Researcher: How does a small protein cover a surface that mixes helical leucines and alanines with aromatic strands, while satisfying the charged groups among them? The target is an Actinomycetes protein containing a transcription elongation factor GreA/GreB C-terminal domain.

Its sequence is: MAEPANLDASEKQRVKDALKAHISAQVGASDQAASSEQSGAELDQDASHSVDDLSQSDAAGELHELLEAAEDKQRADLAAIDDLDFGPKDVVEPGAVVAFGGDHYVFGVVADAFECDGVSYEGISADSPVGQVIDGMRAGESFTFNERTHRLDLVC

The starting 67-residue minibinder is: SDLEVLKKIFEESPSPKEELKIFKEKVKKGEFSERLKRIIKFLEKISGGPFSPINLNLLYYLVKRLN

Predicted starting complex, target first:
Amino acid sequence: MAEPANLDASEKQRVKDALKAHISAQVGASDQAASSEQSGAELDQDASHSVDDLSQSDAAGELHELLEAAEDKQRADLAAIDDLDFGPKDVVEPGAVVAFGGDHYVFGVVADAFECDGVSYEGISADSPVGQVIDGMRAGESFTFNERTHRLDLVC
Amino acid sequence: SDLEVLKKIFEESPSPKEELKIFKEKVKKGEFSERLKRIIKFLEKISGGPFSPINLNLLYYLVKRLN
Repeated sequence: MAEPANLDASEKQRVKDALKAHISAQVGASDQAASSEQSGAELDQDASHSVDDLSQSDAAGELHELLEAAEDKQRADLAAIDDLDFGPKDVVEPGAVVAFGGDHYVFGVVADAFECDGVSYEGISADSPVGQVIDGMRAGESFTFNERTHRLDLVC
Repeated sequence: SDLEVLKKIFEESPSPKEELKIFKEKVKKGEFSERLKRIIKFLEKISGGPFSPINLNLLYYLVKRLN
């Protein structure tokens, strides 16, 4: 039933907006977790369960540093999404929507699955191995990745 | 090393969904260090949901910084 339909500029803007909302929600959750981890690193009492815990301070310190790095990465990714040009595309480049293997992707960003207008999308970074292979390709062309052949069913 | 295992996942997978599938298989097979398993559990905890492709990419980014 569902086919890889072209998206007009309005539909692509809705995809961009859905992606931004999805990523913003993840950044907000990480901010809350960072606050909780910093409080938990204070080795507060009760909420820490029975000391299968992060009370090994070295582990808690490592996780705190990792959380801050993660937040920085996520904010940089969100800012990069604002810079993506979601205008119509006929070649794979940042801001394009592509489809292959029965799935839809936004090119130029890493993203978990999100839905827009009943369609599920994921993000593929241009720097990823598969991203480097498909960069510059057009709809209808095929590519080989890890000894498997795929066809680009949609580029828009 | 954990970094090499993670790098291979991205080199073999054409999509975030496939990356995650292979990643979960390798976790079940015990291919990662105990340190990495703790970081994975931490990321699952703070994401508020099942481990996801963005968590996996974040994990890779973080492991690269540690090495």

Modeller: Both the structures and the binding outcomes are computed, not measured. Each step compares a binder mutation with the parent, the best design so far.

Researcher: Binder Y61, in helix 4, rests against target K73. Gain, loss or no change from Y61K?

Modeller: A predicted loss. The lysine has no reliable placement, but replacing a ring with a positive charge beside target K73 plausibly trades packing for repulsion.

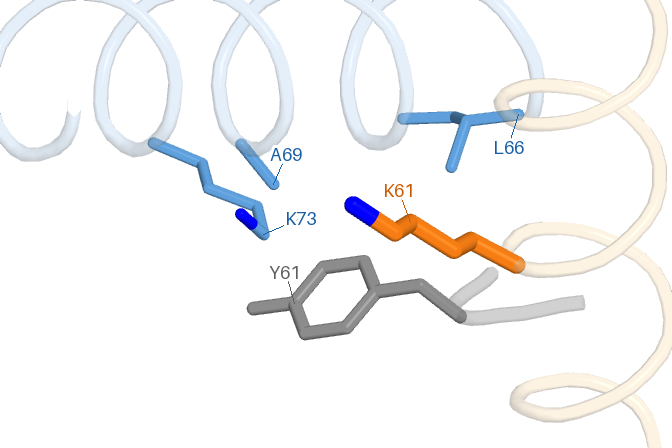
Y61K near target L66, A69 and K73, with the old side chain gray, the new one orange and target residues blue. Throughout, dashed lines are the polar contacts of just the one model drawn; the discussion ignores those that don't recur across predictions.

Researcher: Binder N55, in helix 4, has no steady contact. What happens with N55Y?

Modeller: Predicted binding stays about level, so the parent stands. The tyrosine hydrogen-bonds to target S30 and Q74, while binder E12 loses packing against target N146. The new bonds may only repay the cost of displacing water.

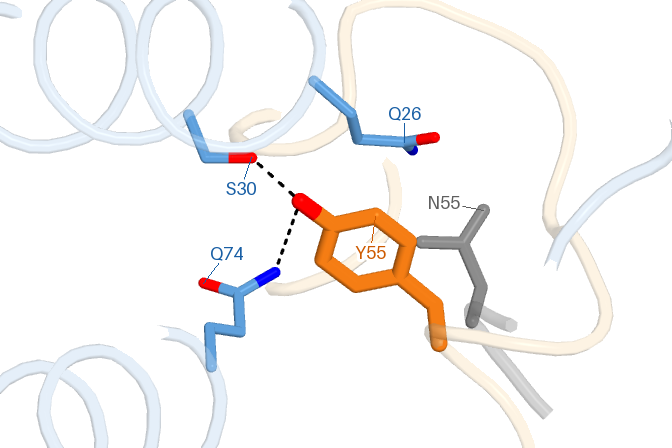
N55Y with target Q26, S30 and Q74.

Researcher: Binder loop residue S15 lies against target Y105. Does S15V push affinity up or down?

Modeller: Far down, in the prediction. The resulting pose is uncertain, so I can only suggest that a branched side chain fits this loop poorly.

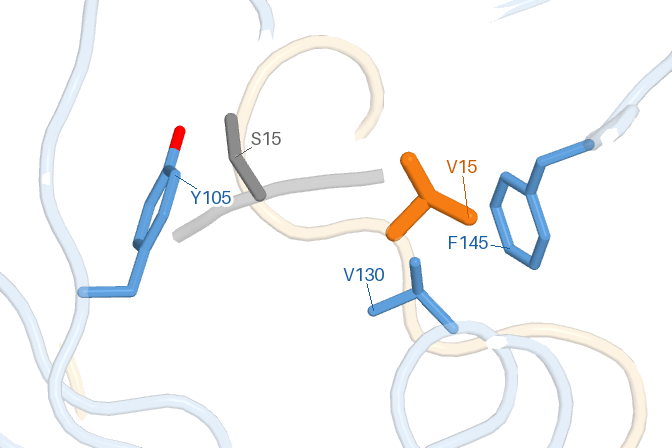
S15V laid onto the parent's pose, with target Y105, V130 and F145.

Researcher: Binder K17, in helix 2, forms a salt bridge with target D103. Weaker or stronger with K17Y?

Modeller: Weaker, as modelled. No dependable pose emerges, though a neutral tyrosine presumably cannot replace the charge pairing.

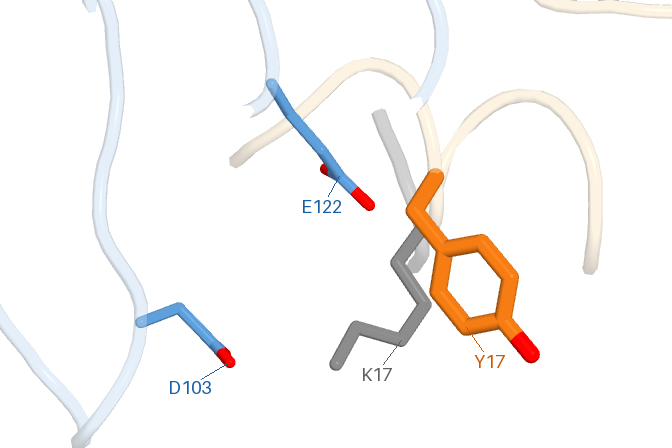
K17Y with target D103 and E122.

Researcher: And K17F, replacing the same partner of target D103: gain, loss or no change?

Modeller: A computed loss, again with uncertain geometry. Both aromatic replacements remove the positive charge, which suggests that this acidic patch prefers it.

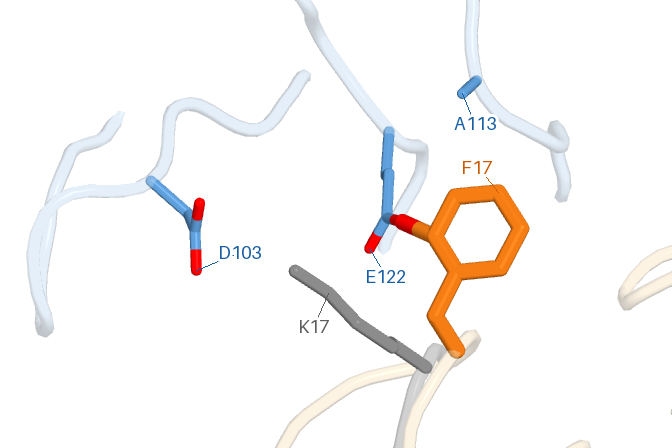
K17F with target D103, A113 and E122.

Researcher: Binder loop residue P14 touches target F145 and H150. What does P14I do to binding?

Modeller: Predicted binding increases greatly, and this becomes the parent. Isoleucine keeps both contacts and adds target F100 and F143, although binder E12 loses packing against target N146. It probably fills the aromatic pocket more completely than proline.

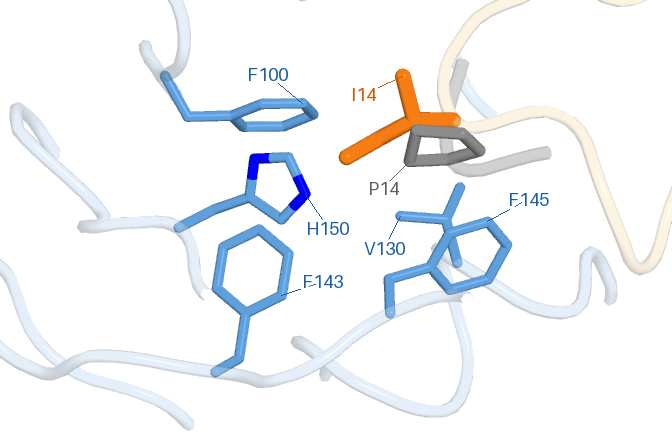
P14I with target F100, V130, F143, F145 and H150.

Researcher: Next door, binder S13 only grazes target F145. Would you expect S13Y to move affinity up or down?

Modeller: Down, by prediction. Tyrosine still only grazes that ring. Binder I14 gains contacts, but binder S15 exchanges packing on target Y105 for a hydrogen bond to target E122, and binder I46 loses target S30 and A34. The bulk may shift how the binder sits.

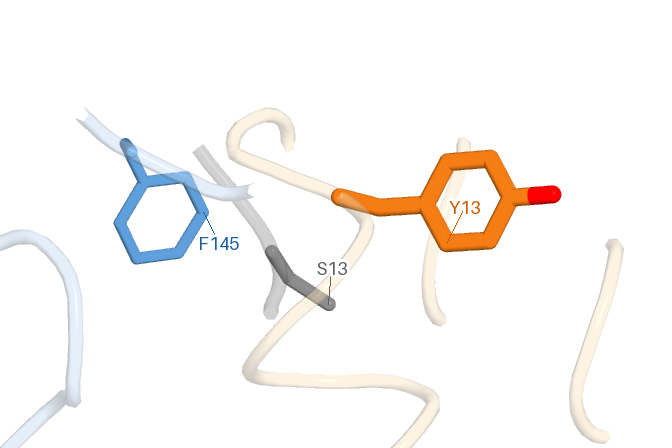
S13Y with target F145.

Researcher: Binder F10, in helix 1, lies against target P129. Weaker or stronger with F10W?

Modeller: It is predicted to be weaker. Tryptophan keeps that contact and reaches target D127 and S128, while binder I54 loses target V110. Accommodating the larger ring may cost packing elsewhere.

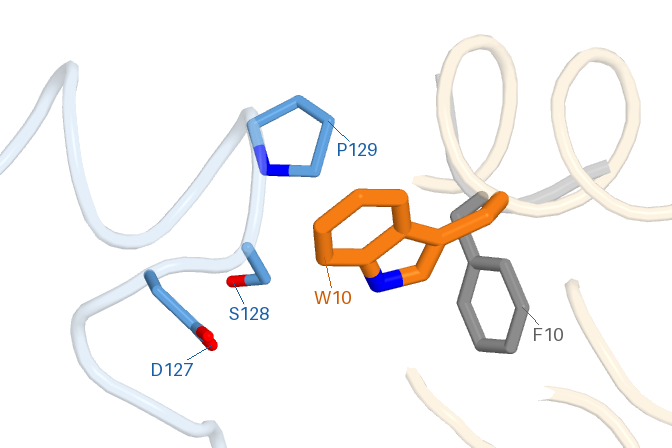
F10W with target D127, S128 and P129.

Researcher: In this parent, R65 in helix 4 pairs with target E65 and touches target A69. Gain, loss or no change from R65N?

Modeller: A modelled loss. Asparagine makes no lasting contact, probably because it lacks arginine's reach and charge.

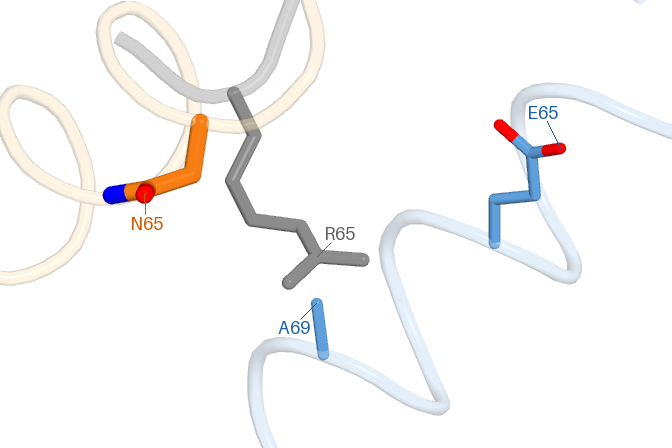
R65N with target E65 and A69.

Researcher: Binder I14 sits among target F100, F143, F145 and H150. What happens with I14H?

Modeller: Predicted binding decreases sharply. Histidine touches target F100, V130 and F145 but loses F143 and H150. A flat, polar ring seems poorly suited to this largely nonpolar pocket.

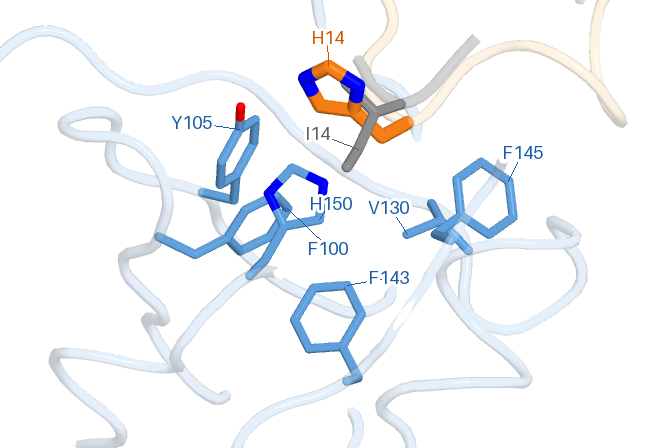
I14H with target F100, V130, F143, F145 and H150.

Researcher: Binder I54, in helix 4, contacts target V110 and A111. In your view, does I54Y send affinity up or down?

Modeller: Up, as computed, and it joins P14I in the parent. Tyrosine packs against target Q26, Q74, D77 and V110, with a hydrogen bond to D77 and a backbone hydrogen bond to D112. Binder S52 also hydrogen-bonds to target D112, though binder S52 and P53 lose packing there. A ring with a polar tip likely suits this mixed surface.

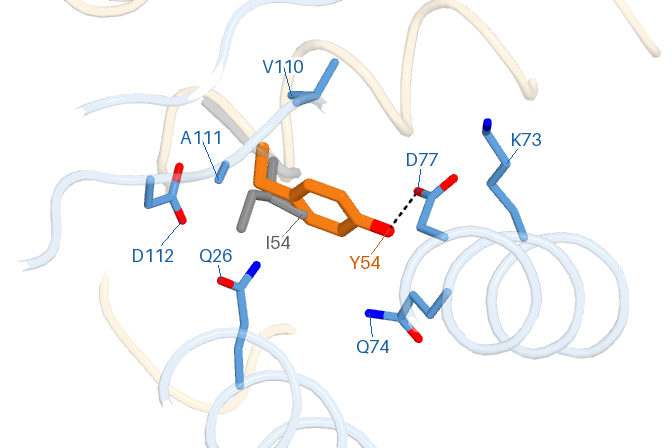
I54Y with target Q26, Q74, D77, V110, A111 and D112.

Researcher: Back to binder S15, against target Y105. Weaker or stronger with S15M?

Modeller: Much weaker, the prediction says. Methionine touches target Y105 and F100, but binder I14 loses target F100 and binder K17 loses its bridge to target D103. New salt bridges elsewhere apparently do not compensate. Taken with valine, this suggests the position needs to stay small.

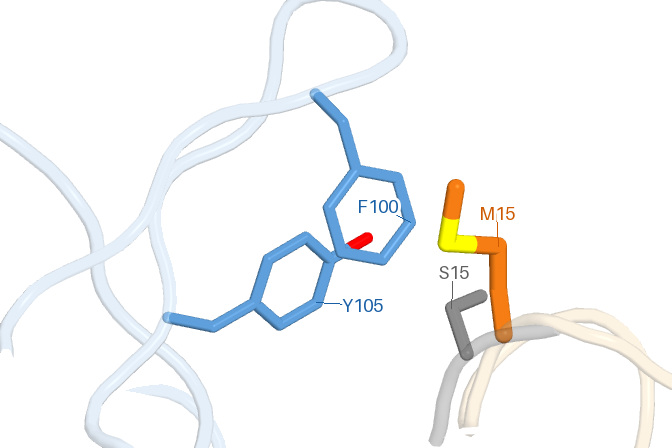
S15M with target F100 and Y105.

Researcher: Binder L62, in helix 4, meets target L66, A69 and A70. Gain, loss or no change from L62F?

Modeller: Essentially no predicted change, so leucine stays. Phenylalanine contacts target E62, E65 and L66, while neighbouring binder residues lose some packing. It seems to redistribute contact without improving it.

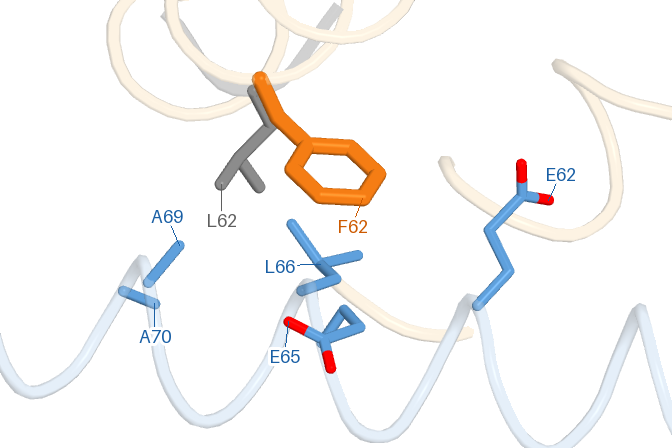
L62F with target E62, E65, L66, A69 and A70.

Researcher: Binder F42, in helix 3, leans on target L63 and L67. What happens to binding with F42G?

Modeller: Computed binding stays roughly put, and the parent is unchanged. Glycine only brushes target L67, but binder L43 and I46 now pack against that residue, perhaps making up for the missing ring.

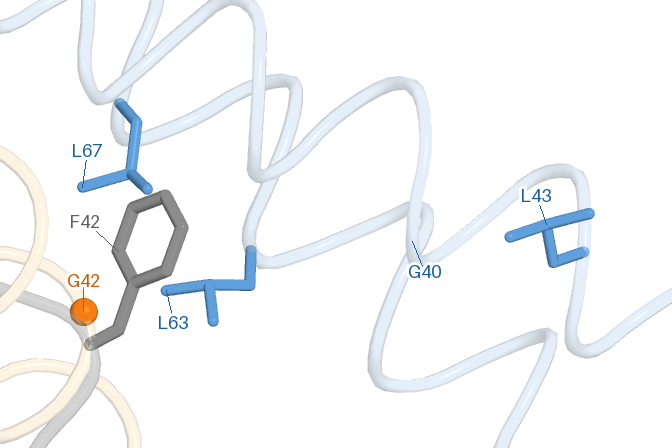
F42G with target G40, L43, L63 and L67.

Researcher: Binder I46, also in helix 3, touches target A34 and has a backbone hydrogen bond to target S30. Is affinity pushed up or down by I46V?

Modeller: Steeply down, as modelled. Valine only skims target S30 and A33, and binder K17 loses its backbone bond to target E122. Isoleucine's extra carbon may help seat the helix, though the contacts hardly explain so large an effect.

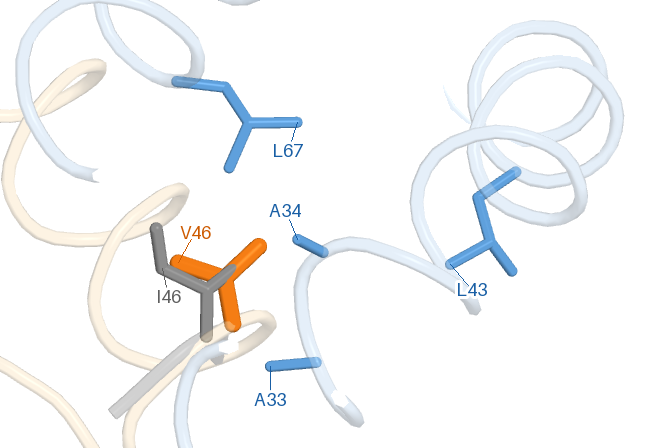
I46V with target A33, A34, L43 and L67.

Researcher: Binder I14 still contacts target F100, F143, F145 and H150. Weaker or stronger with I14L?

Modeller: Neither, by prediction, so isoleucine remains. Leucine reaches the same residues, suggesting that the pocket accepts either shape of an aliphatic side chain this size.

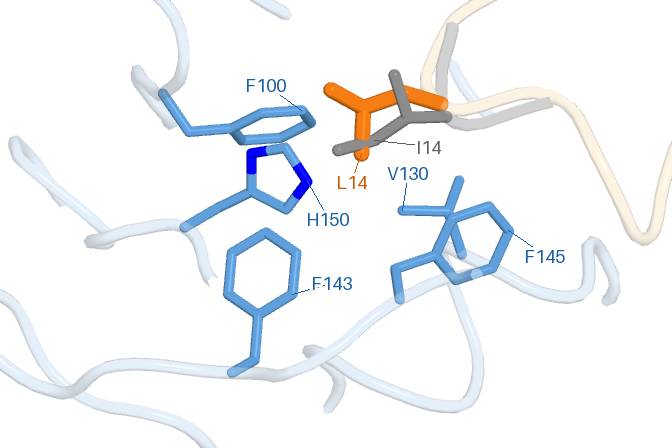
I14L with target F100, V130, F143, F145 and H150.

Researcher: Returning to binder F42, on target L63 and L67: gain, loss or no change from F42T?

Modeller: A predicted loss. Threonine keeps only target L63. Binder I46 picks up target L67, as it does with glycine, but binder L43 does not. Since glycine is tolerated, the cause may be poorer repacking or a hydroxyl beside leucines, more than the missing ring.

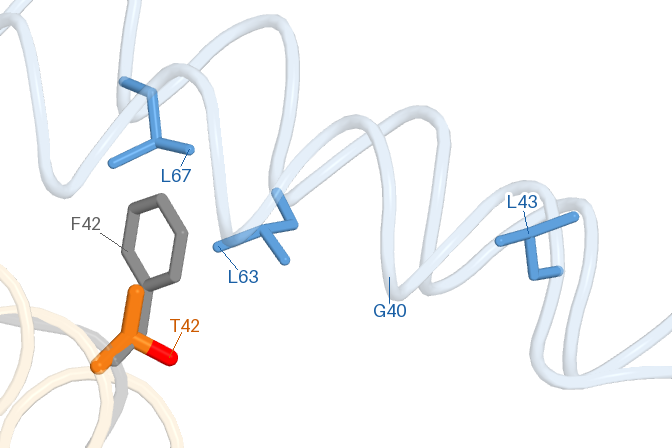
F42T with target G40, L43, L63 and L67.

Researcher: Binder S13 has just its glancing contact with target F145. What happens with S13M?

Modeller: Expected binding decreases greatly. Methionine makes the same marginal contact, and binder K17 loses its backbone bond to target E122. The contacts explain little, but both larger replacements suggest that serine supports the loop's shape.

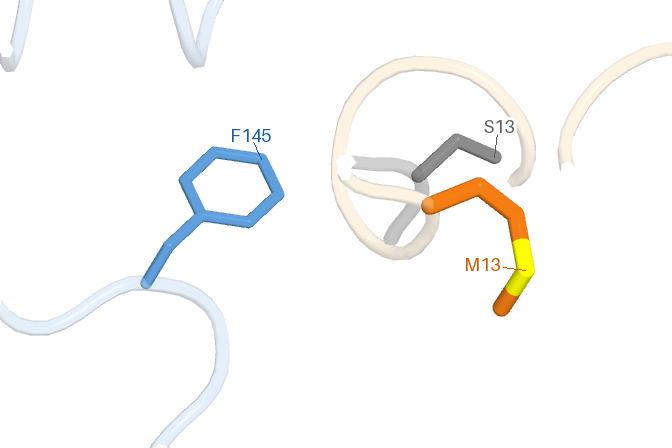
S13M with target F145.

Researcher: Binder P16, at the start of helix 2, rests on target E122 and I124. Does P16Y take affinity up or down?

Modeller: Far down, in the prediction. Tyrosine instead touches target V110 and hydrogen-bonds to the backbone of target S125. Binder F10, S15 and K17 lose their contacts with target P129, Y105 and D103, respectively. Compact, rigid proline probably keeps this segment aligned.

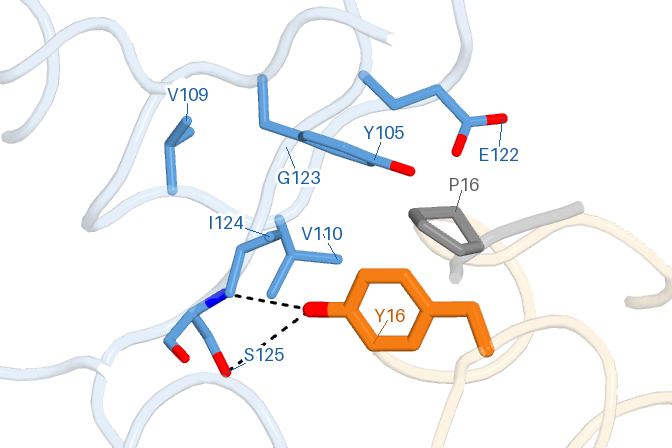
P16Y with target Y105, V110, E122, I124 and S125.

Researcher: Which design comes out best overall?

Modeller: The one carrying P14I/I54Y, which is predicted to bind far better than the start and has a confidently modelled interface.

Its sequence is: SDLEVLKKIFEESISPKEELKIFKEKVKKGEFSERLKRIIKFLEKISGGPFSPYNLNLLYYLVKRLN

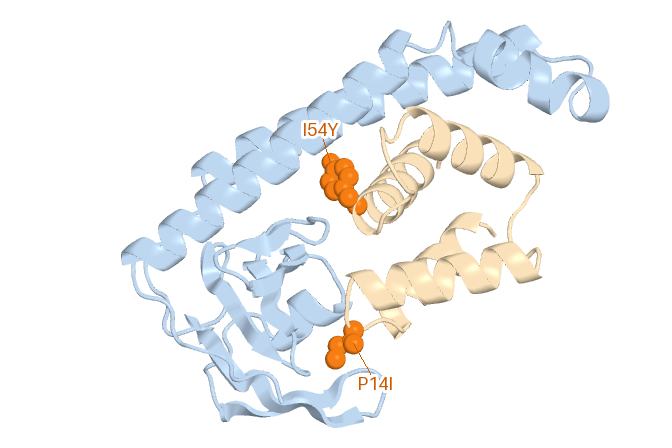
The whole final complex, with the target pale blue, the binder pale orange and the P14I/I54Y side chains as orange spheres.

Researcher: So what does this target want from a binder?

Modeller: The predictions favor isoleucine or leucine at binder position 14, in the pocket of target F100, F143, F145 and H150, and tyrosine at 54, where it can both pack and bond to target D77. Around the pocket, they favor keeping binder F10, the small serines at 13 and 15, proline at 16, and K17 opposite target D103. Along the target's helices, they favor binder I46, Y61 and R65, with some latitude at 42, 55 and 62.

They argue against histidine at binder position 14, added bulk at 10, 13, 15 or 16, and removing the charge at 17 or 65. Threonine at 42, valine at 46 and lysine at 61 also fare worse. A larger side chain seems most useful where it fills available space and leaves its neighbours seated.